# Fitting a helical minibinder to the MepM/NlpD surface

How does a small helical protein grip a surface that mixes charge with grease? At this site, arginines, histidines and an aspartate sit among leucines, tyrosines and a tryptophan, spread over strands and loops. Polar groups give up water when a partner covers them, so a binder has to balance that cost against the contacts it makes.

The target is the murein DD-endopeptidase MepM/murein hydrolase activator NlpD from Streptosporangiaceae, possibly just one domain of it. The binder has 86 residues.

Target sequence: MIRASLALLLALAPSPEAVTWQWPLTDHGVVRRFLPPPAPWLSGHRGVDLRASPGTAVHAAGPGTIGYADQLAGRGVVTVHHPNGLRTTYLPVLPSVRRGQHVTTGTPLGTLQSLNPPHCPQHCLHWGLLRERRYLDPLLLTGAGLVRLLPHWP

Starting binder: QSALAGLSPEEYDAAFLEAEAAGDLEVAALVRLETSFSNYPGMKKHEPELRRAIKDFFKTIPDKQEALDIMSEIIDEFFAEYPKKQ

Predicted structure:
Amino acid sequence: MIRASLALLLALAPSPEAVTWQWPLTDHGVVRRFLPPPAPWLSGHRGVDLRASPGTAVHAAGPGTIGYADQLAGRGVVTVHHPNGLRTTYLPVLPSVRRGQHVTTGTPLGTLQSLNPPHCPQHCLHWGLLRERRYLDPLLLTGAGLVRLLPHWP
Amino acid sequence: QSALAGLSPEEYDAAFLEAEAAGDLEVAALVRLETSFSNYPGMKKHEPELRRAIKDFFKTIPDKQEALDIMSEIIDEFFAEYPKKQ
């Protein structure tokens, strides 16, 4: 009796909700691929650059909480803290969100900022993914990283 | 602030690791910034602005390790806007 009652209570425990991931832009054109640095203090490309025009709406790739949304040396930067130790970074973005704000997949984060000189010659959005302290290819979130299933990615 | 300028690659590695081990994570970010200037001399005119941005950013983010990780990513992107040393 007691064991059956305990097992029933455990079976009623809430399951974590699955995270839905999407591209931060409607245009999925990758203009610069992920190339992590050989060491944390060295140069690299800690995300991907997606084709985008100034003024294009940028959306949260998944649910979470805004960690940063402000200017840094004239460039707008937004970060989103997601479940399971994931964080995404978006620049250059004129934010329409604020630190501490909750977001869901597809929530507008702001618009692509016009810079002079531009962030890329053809303009682009930098999109970064980090788990804890390890940079990952954000194309894995949307399946464009290929190869590997995200086998029940948390 | 010139104390970090003109180091060898090995000296930048050591300076970064020493600062990180000591918990001086804003200093580690400054080493990361200085490492980039050696390959992007046209960015030196922006050094006062970038140093100020790092200082202010570290005041904003409570988790200093997170601040270092974000700043390292952002420094990469700032320098990508300018021609590399030939």

All structures and outcomes here are computed, and none has been tested at the bench. Each mutant is built on and compared with the template, meaning the best design so far.

## Methionine in place of Asp76

As a result of putting methionine in place of Asp76, predicted affinity decreases. On the binder's fourth helix, the aspartate forms a salt bridge with target Arg46 and a hydrogen bond to the backbone of target Gly44. Methionine rests against Arg46 but makes neither bond, which likely explains the loss.

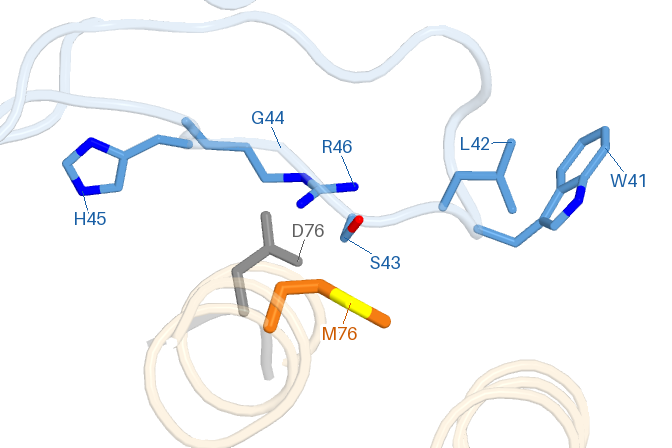
Methionine in place of Asp76 near target Gly44 and Arg46, with the old side chain gray, the new one orange and the target blue. These views use one predicted model apiece and draw its polar contacts as dashes; some don't hold up in repeat predictions, and the text doesn't count them.

## Leucine in place of Phe78

Bearing leucine in place of Phe78, the binder is predicted to bind about as strongly. Either side chain reaches from helix 4 to target Ala73 and Arg75, suggesting that this contact does not need an aromatic ring. The template keeps phenylalanine.

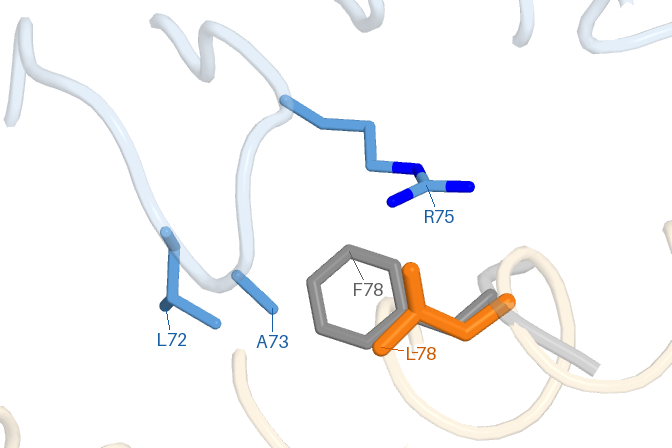
Leucine in place of Phe78, with target Leu72, Ala73 and Arg75.

## Arginine in place of Glu77

Per the model, arginine in place of Glu77 probably lowers affinity. This helix 4 glutamate pairs with target Arg32 and hydrogen-bonds to His126, though it lies near the target's negative Asp49. Arginine pairs with Asp49 and bonds to target His119 instead. Leaving His126 and bringing positive charge toward Arg32 may outweigh those gains.

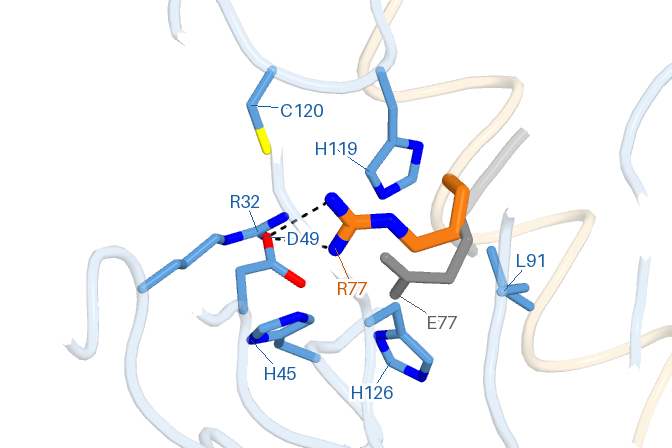
Arginine in place of Glu77, with target Arg32, Asp49, His119 and His126.

## Lysine in place of Asp76

With lysine in place of Asp76, predicted affinity falls sharply. The hydrogen bond to target Gly44 survives, but a positive charge now sits beside target Arg46, and binder Asp69 and Glu73 lose contacts with target Tyr135. Methionine only removes the attraction to Arg46, whereas lysine turns it into repulsion, a plausible reason for the larger drop.

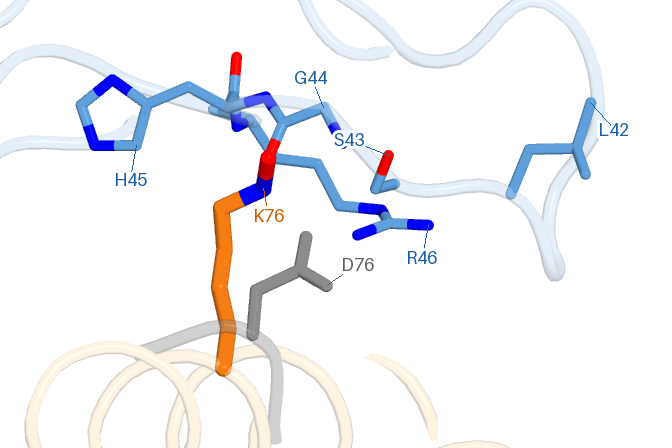
Lysine in place of Asp76, with target Gly44, His45 and Arg46.

## Alanine in place of Phe57, aspartate in place of Glu73

Bearing alanine in place of Phe57 and aspartate in place of Glu73, the binder is predicted to bind more strongly. On helix 3, alanine keeps the contact with target Leu72 but loses Tyr68. On helix 4, the shorter acid gives up hydrogen bonds to target Thr89 and His126.

Elsewhere, binder Tyr40 gains a hydrogen bond to target Ser43, and binder Ile70 meets Tyr68. The contacts do not clearly explain the gain, and neither mutation can be credited alone. Both enter the template.

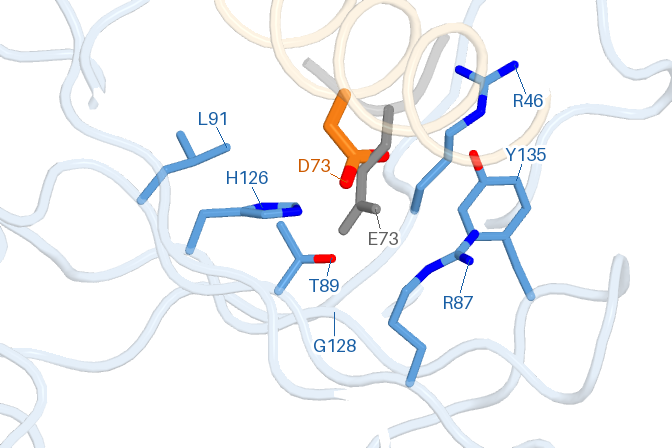
Aspartate in place of Glu73, with target Arg46, Thr89, His126 and Tyr135.

## Alanine in place of Asp13

Per the model, alanine in place of Asp13 probably boosts affinity. This helix 1 position loses its hydrogen bond to target Trp41 but stays against that residue, while binder Asp69 regains a backbone hydrogen bond with target Tyr135. A methyl group may suit the largely nonpolar tryptophan better than a charge that prefers water. Ala13 is carried forward.

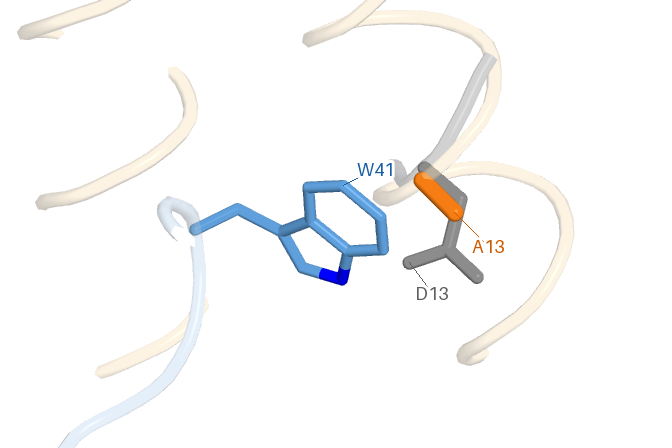
Alanine in place of Asp13, beside target Trp41.

## Glutamate in place of Asp73

With glutamate back in place of Asp73, predicted affinity holds. Aspartate only grazes the target, while glutamate reaches far enough to hydrogen-bond to its Thr89, His126 and Tyr135. Those bonds may just repay the cost of burying a charge. The template keeps aspartate.

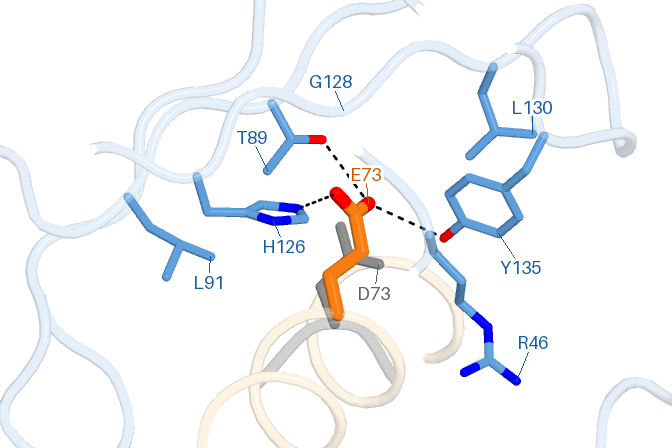
Glutamate in place of Asp73, with target Thr89, His126 and Tyr135.

## Glutamate in place of Phe79

Bearing glutamate in place of Phe79, the binder is expected to bind more strongly. The phenylalanine on helix 4 lies against Ser43 and Gly44 in a target loop, whereas glutamate hydrogen-bonds to Ser43. Binder Glu20 also gains a salt bridge with target Arg133, and binder Asp73 a hydrogen bond to target His126. This polar stretch of loop may prefer a polar partner. Glu79 joins the template.

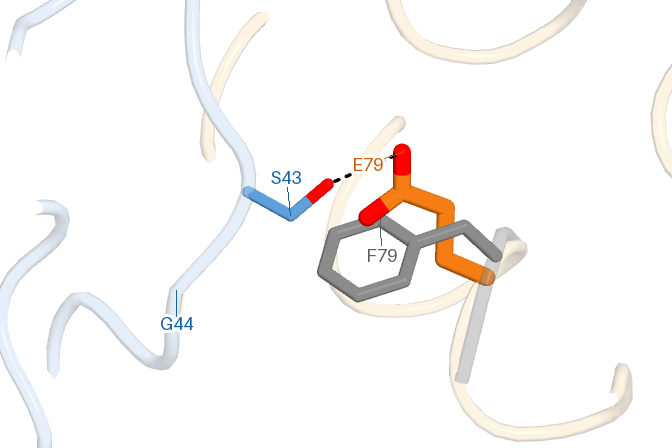
Glutamate in place of Phe79, with target Ser43 and Gly44.

## Phenylalanine in place of Leu17, glutamate in place of Asp73

Per the model, phenylalanine in place of Leu17 together with glutamate in place of Asp73 probably leaves affinity about the same. On helix 1, phenylalanine touches target Trp41 as leucine does. Glutamate keeps the bond to target His126 and adds others to Thr89 and Tyr135, without evident benefit to the pair. Neither mutation is kept.

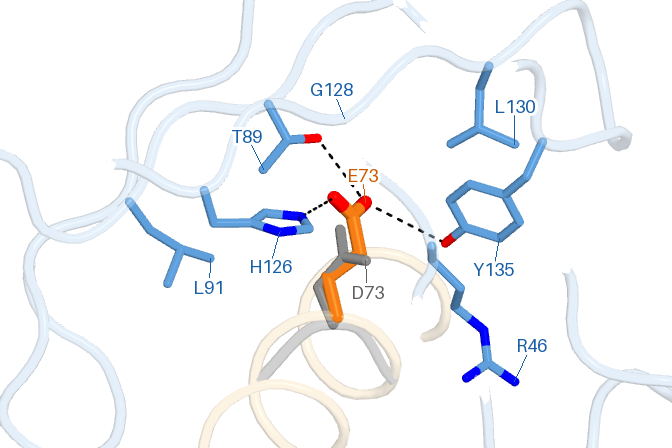
Glutamate in place of Asp73, with target Arg46, Thr89, His126 and Tyr135.

## Leucine in place of Asp73

With leucine in place of Asp73, computed affinity holds. The hydrogen bond to target His126 gives way to packing against Thr89, Leu91 and His126, and binder Glu66 gains a salt bridge with target Arg87. Position 73 apparently does not require a charge, though the template retains one.

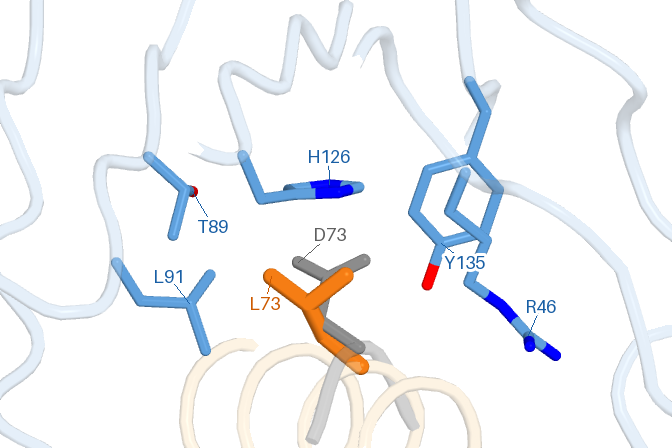
Leucine in place of Asp73, with target Thr89, Leu91 and His126.

## Glutamine in place of Ala80

Bearing glutamine in place of Ala80, the binder has roughly unchanged predicted affinity. Alanine, late in helix 4, hardly reaches target Arg32 and His119. Glutamine settles against that arginine, but binder Asp73 loses its bond to target His126. The changes may cancel, or both may be minor. Alanine stays.

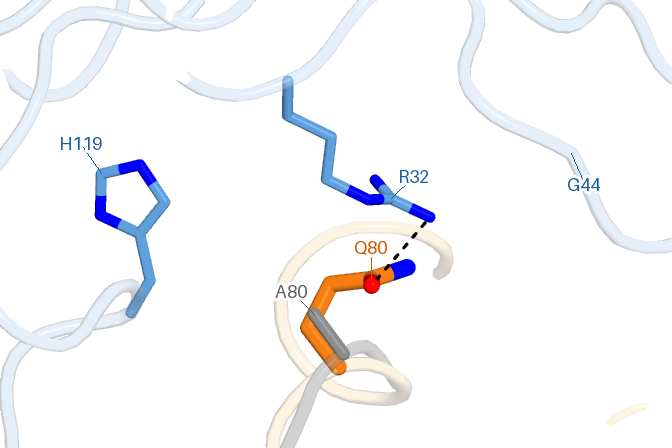
Glutamine in place of Ala80, with target Arg32, Gly44 and His119.

## Asparagine in place of Glu81

Per the model, asparagine in place of Glu81 probably does not alter affinity. Near the end of helix 4, both side chains merely brush the target loop around Pro118 and His119. With so little contact, removing the charge seems to cost little.

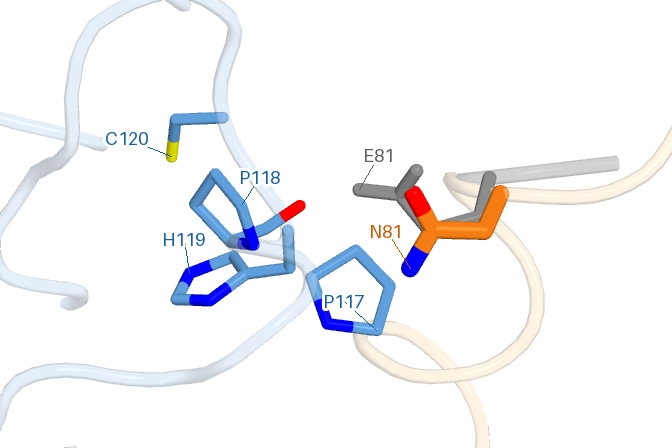
Asparagine in place of Glu81, with target Pro117, Pro118 and His119.

## Alanine in place of Glu77

With alanine in place of Glu77, modelled affinity holds. Trimming the side chain removes its hydrogen bond to target His126, and binder Asp73 loses its bond there too. It also takes a negative charge away from target Asp49, which may compensate. Unlike arginine, alanine brings no positive charge near target Arg32.

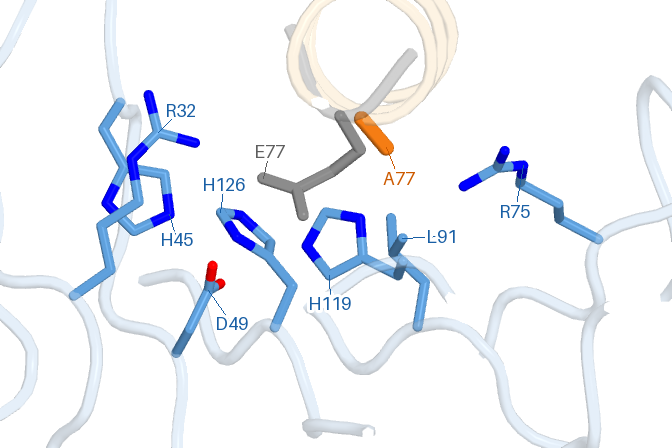
Alanine in place of Glu77, with target Arg32, Asp49 and His126.

## Phenylalanine in place of Glu81

Bearing phenylalanine in place of Glu81, the binder is expected to bind with similar strength. The ring lies against target His119, Cys120 and Pro121, a loop that glutamate only skims. Extra contact at this edge appears to be worth little, and the template is unchanged.

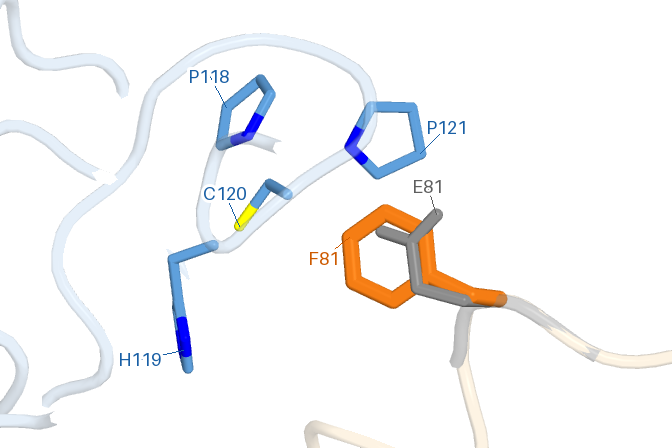
Phenylalanine in place of Glu81, with target His119, Cys120 and Pro121.

## Valine in place of Ile70, aspartate in place of Glu77

Per the model, valine in place of Ile70 with aspartate in place of Glu77 probably has little effect on affinity. Both shorten helix 4 side chains. Valine keeps target Val77 but loses Tyr68 and Thr79. Aspartate trades target His126 for a salt bridge with Arg75 and a hydrogen bond to His119. Gains might offset losses, but the pair cannot show that, and neither is kept.

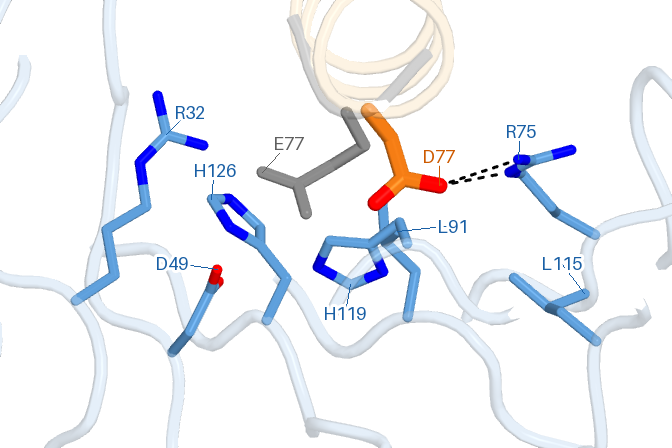
Aspartate in place of Glu77, with target Arg75, His119 and His126.

## Glutamate in place of Asp73, alongside Glu79

With glutamate in place of Asp73, now as the only change to the Glu79 template, predicted affinity holds. The longer acid again bonds to target Thr89 and Tyr135 as well as His126, which aspartate already reaches. A richer hydrogen-bond network need not mean tighter predicted binding. Aspartate stays.

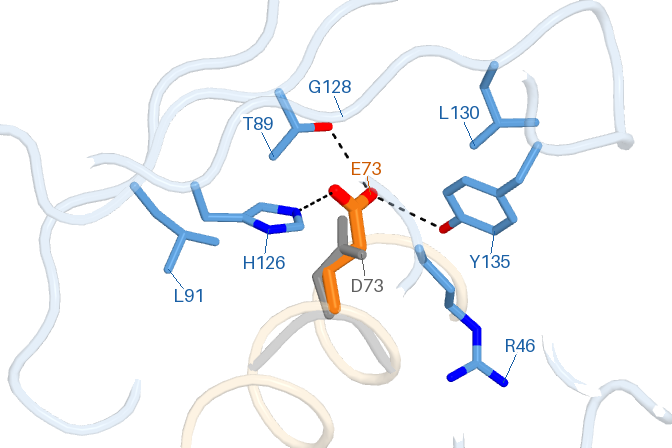
Glutamate in place of Asp73, with target Thr89, Leu91, His126 and Tyr135.

## Phenylalanine in place of Ala57

Bearing phenylalanine in place of Ala57, the binder is predicted to bind about as well as the template. The restored ring touches target Tyr68 as well as Leu72, while binder Glu49 and Ala53, also on helix 3, lose contact with target Ala73. The helix may simply exchange one contact patch for another. Alanine is retained.

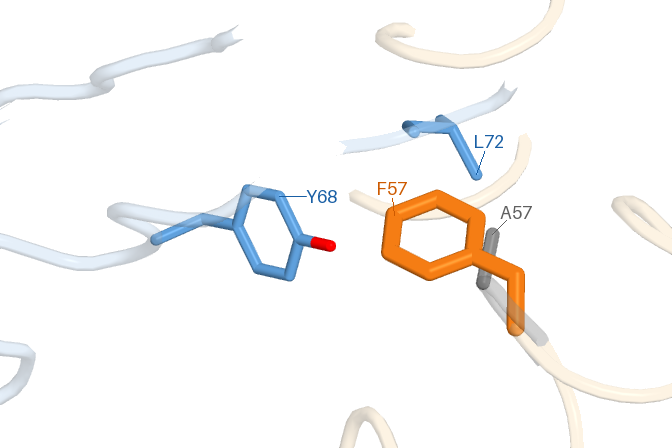
Phenylalanine in place of Ala57, with target Tyr68 and Leu72.

## The resulting design

The best design carries alanine in place of Asp13, alanine in place of Phe57, aspartate in place of Glu73 and glutamate in place of Phe79. It is predicted to be far better than the start, and its interface is modelled with confidence.

Final binder: QSALAGLSPEEYAAAFLEAEAAGDLEVAALVRLETSFSNYPGMKKHEPELRRAIKDAFKTIPDKQEALDIMSDIIDEFEAEYPKKQ

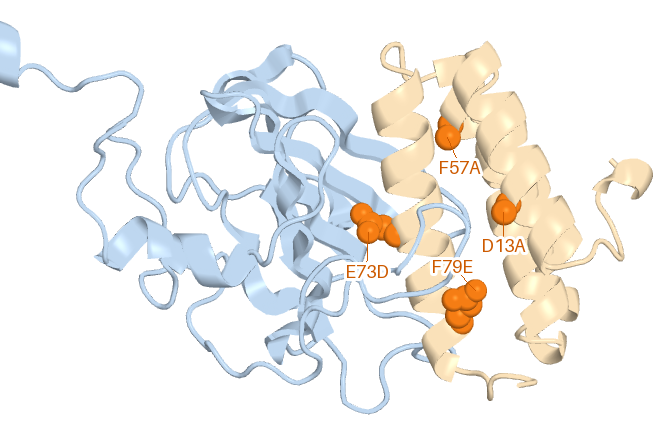
The whole final complex, with the target pale blue, the binder pale orange and side chains that differ from the start as orange spheres.

## What this target wants from a binder

The predictions favor an interface carried by helix 4, with an acid at binder position 76 facing target Arg46. Nonpolar Ile70 and Ile74 cover the target patch around Tyr68, Leu72 and Val77, while either phenylalanine or leucine serves at 78. At 79, glutamate is preferred to phenylalanine beside target Ser43. Helix 1 meets target Trp41 with nonpolar residues at 13, 16 and 17, and alanine does better than aspartate at 13.

Other binder positions look permissive: 73 accepts aspartate, glutamate or leucine, 57 takes alanine or phenylalanine, 77 tolerates alanine, and 80 and 81 are indifferent to the changes tried. The mutations at 57 and 73 help as a pair, yet reversing either in a later template makes little difference, so the source of that gain remains unresolved.

What the predictions disfavor is losing the acid at 76 or placing positive charge near the target's arginines, as with arginine at 77 and, most of all, lysine at 76.